# Substitutions in a minibinder against KH homology domain-containing protein 1

The target sequence comes from KH homology domain-containing protein 1, isoform 1, of the pig family (Suidae): MELRPWAVPDDVHGSFEVYIEEDQEELIFGTQDEDLHRIEVHSQTFIQLESGFPAGQTRVLIVGQLKSWLWLLCMILSITSEDPHTQARGFEMLQLVQSRPLTPDDLADPYLLLLDLLAEPS

The starting design is a 93-residue helical minibinder: RRRRRRSSSSRRRRRARRRGLLLLLLRLARVIALYLYPDFGGPSVAERLYVRLLTELEEELDDDDDDDDDSDDAMLRIFRRFFREMRALIRAR

Computed backbone of the complex, before any changes:
Amino acid sequence: MELRPWAVPDDVHGSFEVYIEEDQEELIFGTQDEDLHRIEVHSQTFIQLESGFPAGQTRVLIVGQLKSWLWLLCMILSITSEDPHTQARGFEMLQLVQSRPLTPDDLADPYLLLLDLLAEPS
Amino acid sequence: RRRRRRSSSSRRRRRARRRGLLLLLLRLARVIALYLYPDFGGPSVAERLYVRLLTELEEELDDDDDDDDDSDDAMLRIFRRFFREMRALIRAR
């Protein structure tokens, strides 16, 4: 490996996609996606939902600055976790982003939570 | 409402979703390594873990016995070990 990873900026824009169950979509974004726009505005992201591919699931595409979509990814992974403590934290994050715009302090340093989610089998 | 769905494409969709997940994990690994670079053992520790991750992923792709599901599972295990190591680095402070 000649190129060092530190030399590549991973930076201003990005996107991710994740698949969730349709009842989880309703839980996060509302019955008719009525909470979608509020979440987008408060997290400064663009969110596209595509239901039924595959049946029973929804594709969630989130576009935004790295810290913003990373925060939303942590929320979604936490809500969908089988661990009750992790799931409760996910719902707290959901309440936060529904209630007000995320601040720079909200977006700071999610990495231990993310690593807990990624390092453990469910 | 789109009524016509071909079931013959479900294998391609499952493969595409797994490829998307693996790419997301690689991107997250890089973000975490870069984020931890100045704070946890300096660039050599986080860089070495990331380089080892890339090396192991490349070896798994080269040693593909053409069962994509088994290869994907192997790569997921490689990612999980990397994330455990990075988590241990944070916790050791």

In the starting model, binder helix 1 lies across a hydrophobic surface that includes target Phe16, Trp69, Leu73 and Tyr111. Binder helix 2 reaches target Trp6, and helix 3 follows the target's C-terminal stretch from Leu115 to Pro121. All structures and binding outcomes here are computed, not measured.

Each variant is built on, and compared with, the working design, the best sequence so far. Target residues are labelled as such; all others belong to the binder.

## 1. Leu25→Ile and Arg84→Leu

With Leu25→Ile and Arg84→Leu, the binder is predicted to bind much less readily. Beforehand, Leu25 grazes target Leu118 and Arg84 hydrogen-bonds to the backbone of target Ala119. Leucine's side chain cannot make that bond, but the variant has no reliable placement from which to establish a cause.

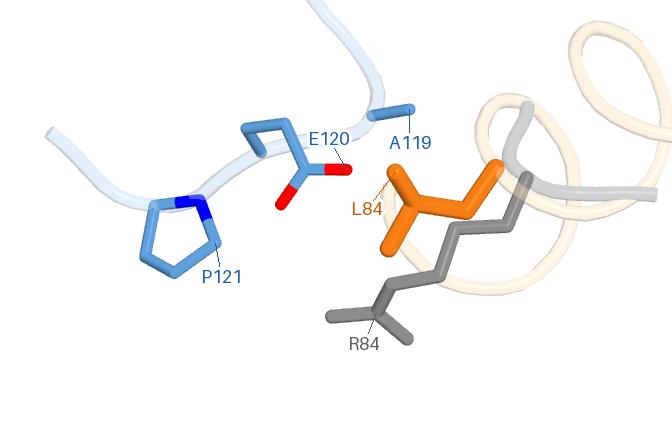
Arg84→Leu overlaid on the earlier pose near target Ala119, Glu120 and Pro121, with the old side chain gray, the new orange and target residues blue. Each close-up shows one of several predicted models, with close polar atoms joined by dashes; a bond that most other predictions lack is treated as absent in the text.

## 2. Leu34→Met and Arg87→Lys

For predicted binding, Leu34→Met with Arg87→Lys is detrimental. Met34 only brushes target Trp6, against which leucine rested. Lys87 keeps the salt bridge to target Asp116 but loses the one to target Glu120. Either loss could contribute.

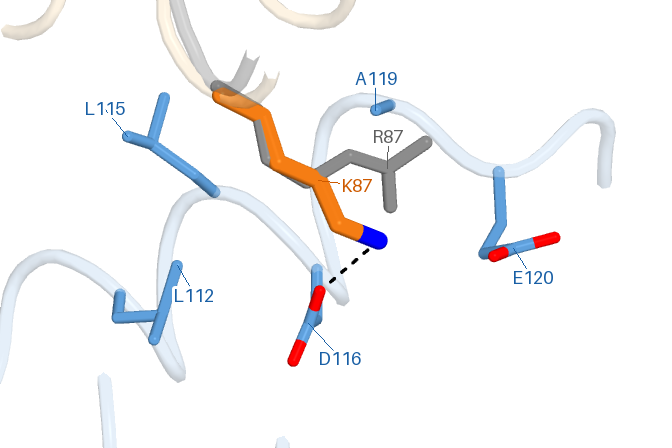
Arg87→Lys beside target Leu115, Asp116 and Glu120.

## 3. Pro43→Ile and Arg87→Lys

Combining Pro43→Ile and Arg87→Lys weakens predicted affinity. Neither residue at position 43 makes a lasting target contact, while Lys87 again loses target Glu120. The repetition suggests that arginine's broad guanidinium group serves this acidic patch better than lysine's single amine.

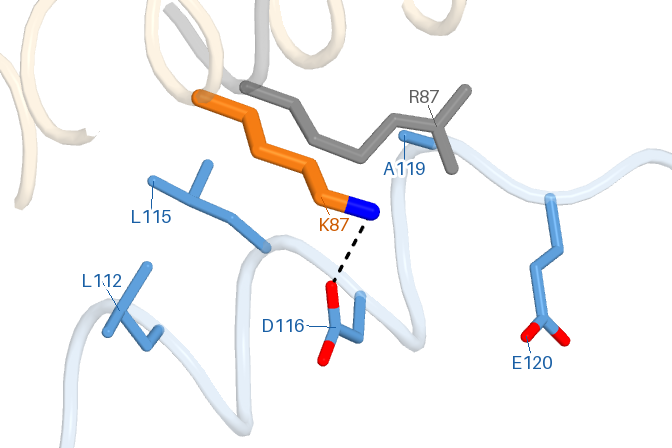
Arg87→Lys among target Leu112, Leu115, Asp116 and Glu120.

## 4. Tyr35→His and Ala46→Val

Relative to the working design, Tyr35→His and Ala46→Val make the modelled interaction stronger. The smaller histidine ring preserves tyrosine's hydrogen bond to target Asp109 and its contact with target Tyr111. Val46 just reaches target Trp6, which alanine did not. These modest differences do not clearly explain the gain. Both substitutions are carried forward.

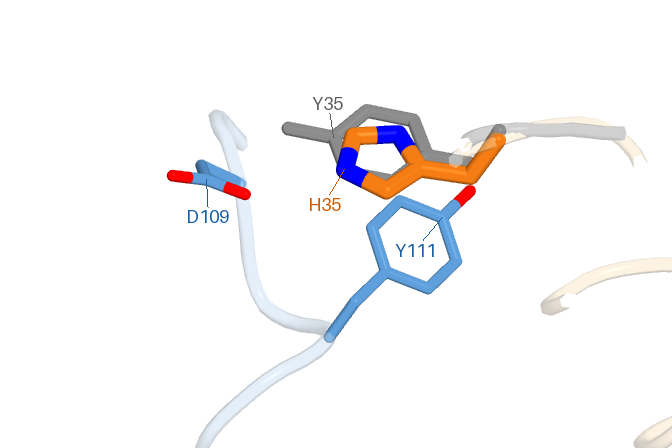
Tyr35→His with target Asp109 and Tyr111.

## 5. Arg27→Tyr and Val46→Leu

The variant carrying Arg27→Tyr and Val46→Leu is expected to bind far more loosely. It gives up an arginine that hydrogen-bonds to the backbone of target Ser15 and enlarges a residue beside target Trp6. The resulting complex is too uncertain to distinguish a lost bond from crowding.

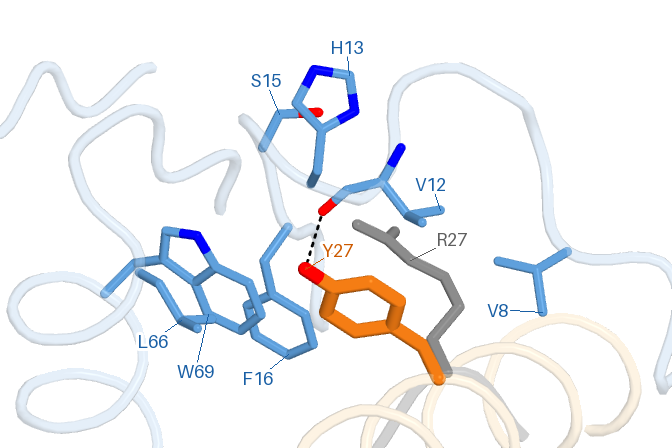
Arg27→Tyr near target Ser15, Phe16 and Trp69.

## 6. Leu24→Met and Leu25→Phe

After Leu24→Met and Leu25→Phe, the binder is predicted to bind more readily. Leu24 contacted target Phe16; the longer, flexible methionine also reaches target Val18 and Leu77. Phe25 settles against target Leu118, which leucine only skimmed. Nearby, Arg17 trades its packing contacts for a salt bridge with target Glu21, and Leu28 exchanges target Trp69 for target Phe16. Fuller hydrophobic coverage plausibly explains the pair's benefit, and both join the working design.

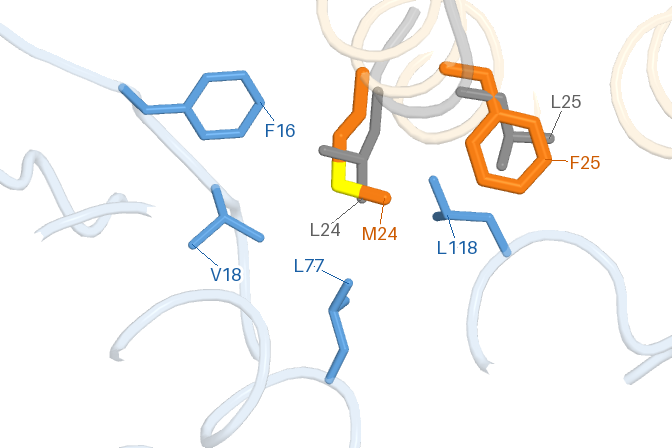
Leu24→Met and Leu25→Phe with target Phe16, Val18, Leu77 and Leu118, the old binder overlaid on the new pose.

## 7. Val31→Ile and Tyr50→Phe

As far as computed binding goes, Val31→Ile with Tyr50→Phe is neutral. Ile31 keeps valine's contact with target Trp69 and adds target Phe16, while position 50 stays out of steady contact. The extra packing brings no evident net gain, and neither substitution is kept.

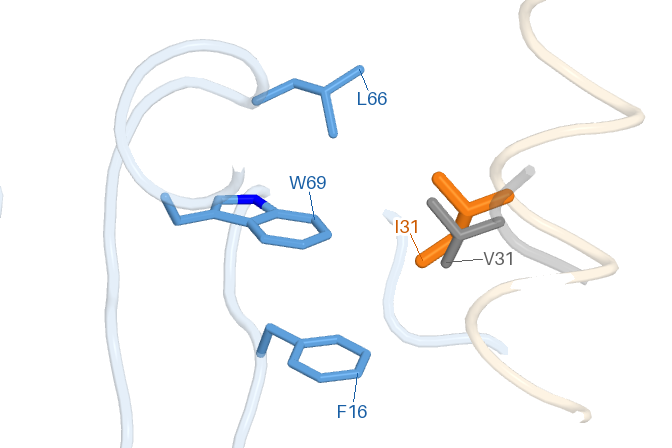
Val31→Ile beside target Phe16, Leu66 and Trp69.

## 8. Ile32→Trp and Arg80→Ser

Together, Ile32→Trp and Arg80→Ser sharply weaken predicted affinity. In the working design, Ile32 fits against target Leu114 and Leu115, and Arg80 hydrogen-bonds to the backbone of target Leu118 and Glu120. Tryptophan may be too bulky and serine too short, although no dependable complex emerges to confirm either.

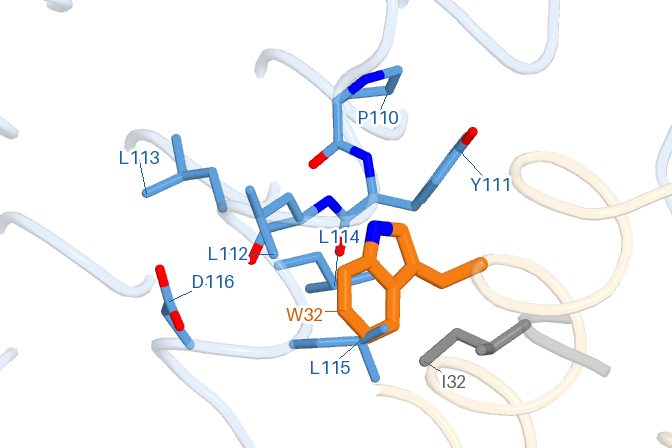
Ile32→Trp overlaid on the earlier pose near target Tyr111, Leu114 and Leu115.

## 9. Met24→Trp and Arg84→Leu

Compared with the working design, Met24→Trp and Arg84→Leu make the modelled interaction much weaker. The binder's position becomes uncertain. A rigid indole may not fit where methionine lies among target Phe16, Val18 and Leu77. However, Arg84→Leu, which alters a contact with target Ala119, also accompanies the large decline in variant 1.

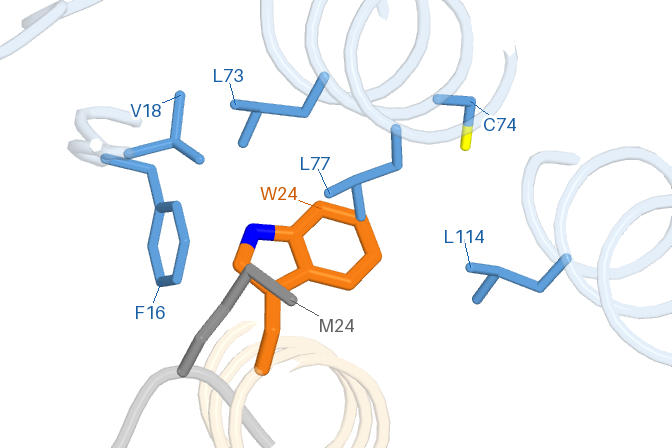
Met24→Trp among target Phe16, Val18, Leu73 and Leu77.

## 10. Leu34→Glu and Glu47→Arg

With Leu34→Glu and Glu47→Arg, predicted binding is about indistinguishable from that of the working design. Glu34 replaces packing against target Trp6 and Ala7 with a hydrogen bond to target His13. Arg47 loses glutamate's contact with target Trp6 and its salt bridge to target Arg4. The new bond may compensate, or these contacts may matter little. The pair is not retained.

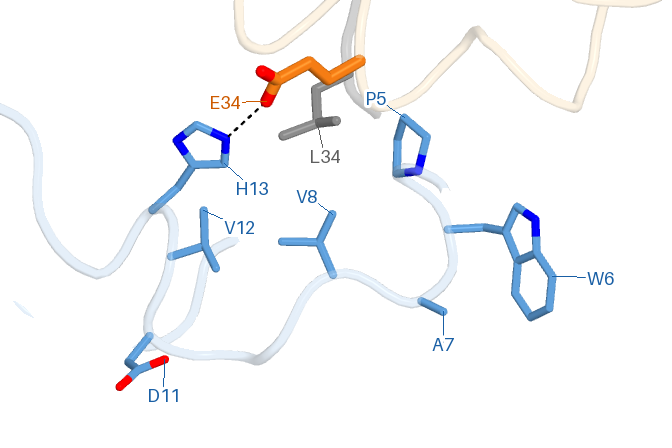
Leu34→Glu near target Trp6, Ala7 and His13.

## 11. Val31→Ile and Phe83→Thr

Given Val31→Ile and Phe83→Thr, the binder is expected to bind far less readily. No well-defined complex results. Because Ile31, beside target Trp69, is tolerated in variant 7, suspicion falls on Thr83. This small polar residue probably cannot cover target Leu115, Leu118 and Ala119 as phenylalanine does.

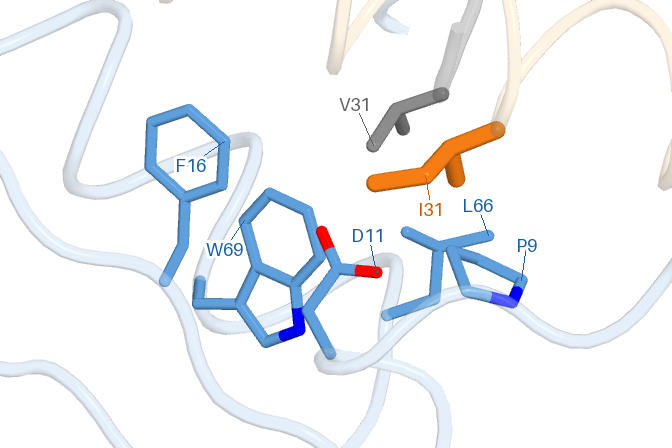
Val31→Ile with target Phe16, Leu66 and Trp69.

## 12. Phe83→Ala and Ile90→Phe

For modelled binding, Phe83→Ala with Ile90→Phe is strongly detrimental. Alanine removes the ring that covers target Leu115, Leu118 and Ala119, while Phe90 adds bulk where isoleucine meets target Tyr111, Leu112 and Leu115. A cavity, a clash or both could explain why the binder cannot be placed reliably.

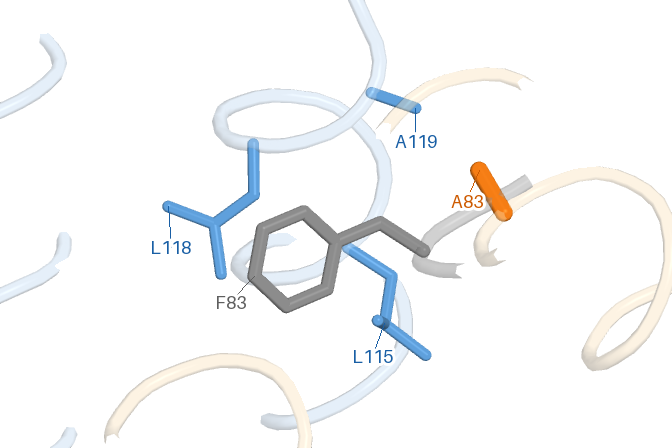
Phe83→Ala overlaid on the earlier pose beside target Leu115, Leu118 and Ala119.

## 13. Leu28→Lys and Leu36→Gln

Introducing Leu28→Lys and Leu36→Gln greatly lowers predicted affinity. Leu28 normally sits among target Phe16, Leu73 and Leu118, and Leu36 leans on target Tyr111. The new contacts are unresolved, but burying a charge and an amide against these largely nonpolar groups is likely to be costly.

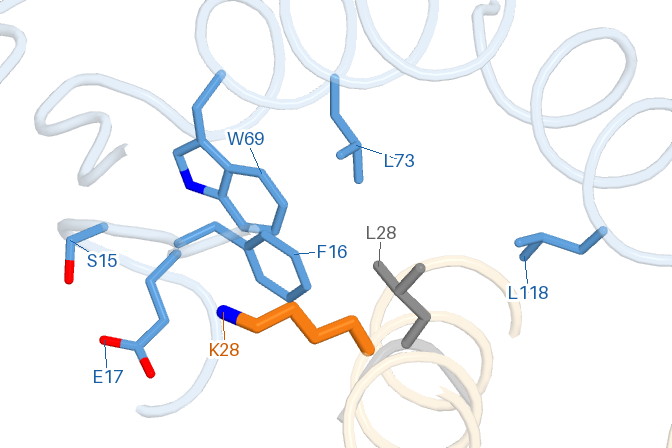
Leu28→Lys overlaid on the earlier pose among target Phe16, Trp69, Leu73 and Leu118.

## 14. Leu34→Arg and Pro43→Ser

Against the working design, Leu34→Arg and Pro43→Ser make the computed interaction far weaker. Leu34 had rested on target Trp6 and Ala7, and Pro43 had grazed target Arg4; the variant's arrangement is uncertain. Since variant 10 tolerates Glu34, losing leucine seems an insufficient explanation. Arginine's charge or length may be unsuitable, or serine may alter helix 2.

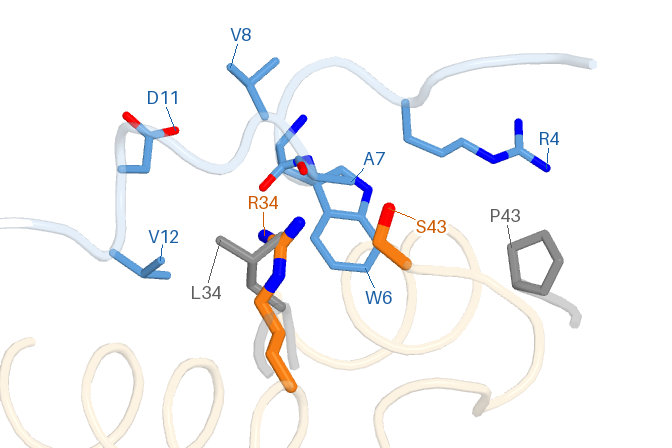
Leu34→Arg and Pro43→Ser overlaid on the earlier pose near target Arg4, Trp6 and Ala7.

## 15. Ala33→Val and Pro43→Arg

With Ala33→Val and Pro43→Arg, the binder is predicted to bind much as before. Position 33 still only brushes target Trp6, Arg43 loses proline's faint contact with target Arg4, and Val31 gains target Val12. Both substituted positions appear peripheral, and the working design is unchanged.

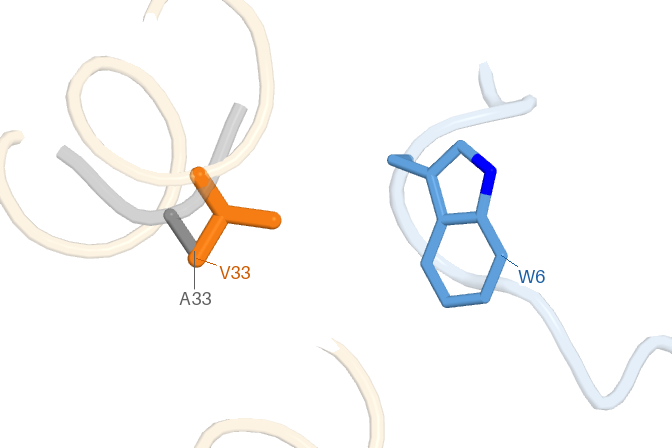
Ala33→Val beside target Trp6.

## 16. Pro43→Val and Phe83→Leu

In terms of predicted binding, Pro43→Val with Phe83→Leu is severely detrimental. No trustworthy geometry emerges. Proline appears dispensable in variant 15, so the likelier cause is that leucine, though hydrophobic, cannot replace the broad ring against target Leu115, Leu118 and Ala119.

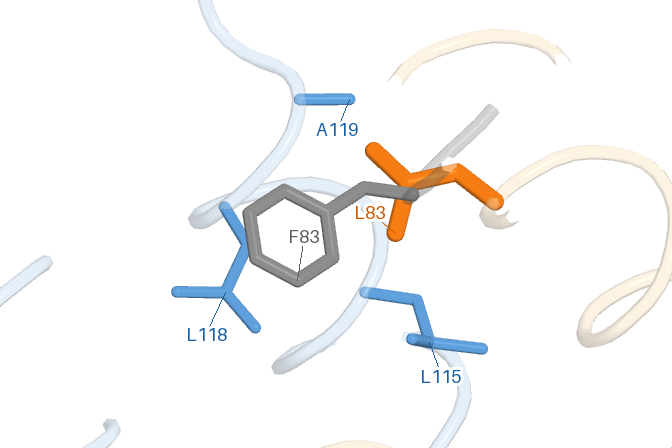
Phe83→Leu with target Leu115, Leu118 and Ala119.

## 17. Ile32→Val and Arg80→Gly

Pairing Ile32→Val with Arg80→Gly greatly weakens computed affinity. Valine offers less surface to target Leu114 and Leu115. Glycine removes the side chain that reaches the target's backbone and may destabilize helix 3. The complex is poorly defined, but the parallel with variant 8 suggests that Ile32, Arg80 or both matter.

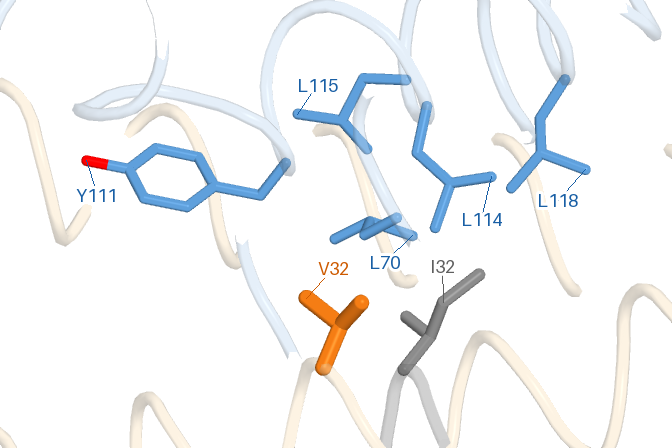
Ile32→Val near target Tyr111, Leu114 and Leu115.

## 18. Phe25→Glu and Leu36→Phe

The variant with Phe25→Glu and Leu36→Phe is expected to bind much more loosely. Glutamate puts a charge where a ring met target Leu118, and Phe36 may crowd leucine's place beside target Tyr111. Without a credible placement, neither explanation can be singled out.

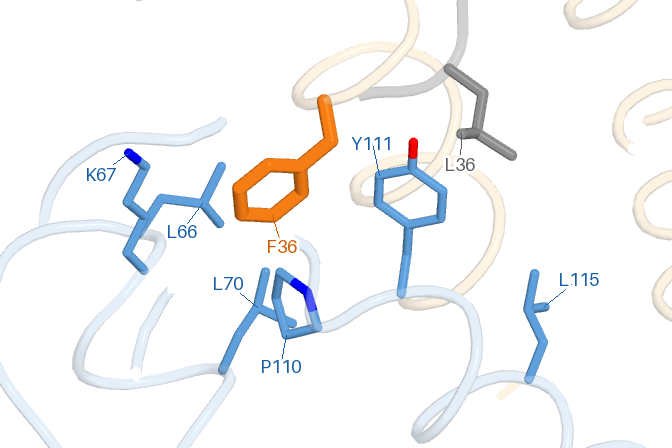
Leu36→Phe overlaid on the earlier pose near target Leu66, Leu70 and Tyr111.

## The final design and what the predictions favor

The best design by predicted binding is variant 6, which carries Leu24→Met, Leu25→Phe, Tyr35→His and Ala46→Val: RRRRRRSSSSRRRRRARRRGLLLMFLRLARVIALHLYPDFGGPSVVERLYVRLLTELEEELDDDDDDDDDSDDAMLRIFRRFFREMRALIRAR

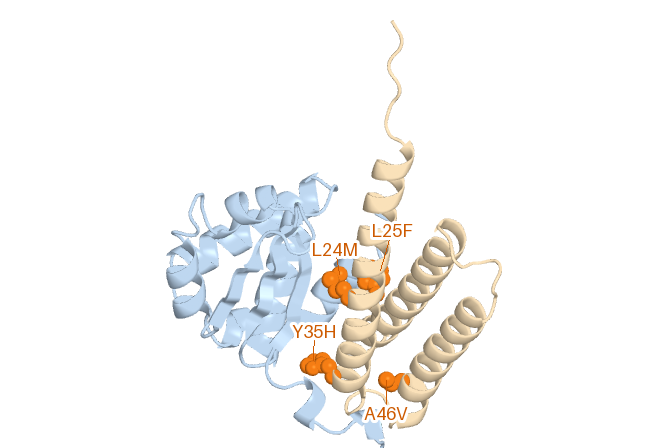
The final complex, with the target pale blue, the binder pale orange and side chains that differ from the start as orange spheres.

Because substitutions come in pairs, preferences at individual positions remain inferences. The predictions favor a closely fitted hydrophobic face on helix 1: flexible Met24 against target Phe16, Val18 and Leu77, aromatic Phe25 against target Leu118, and aliphatic residues at 28, 31, 32 and 36. They also favor His35, beside target Tyr111, together with Val46.

On helix 3, they favor an aromatic ring at 83 and aliphatic Ile90 around target Leu115, with arginines at 80, 84 and 87 along the target's C-terminal backbone and acidic residues. Positions 33, 34, 43, 47 and 50 accept some changes without gain. The predictions argue against charges in the hydrophobic face, tryptophan at 24 or 32, replacing those arginines, and, most consistently, shrinking Phe83.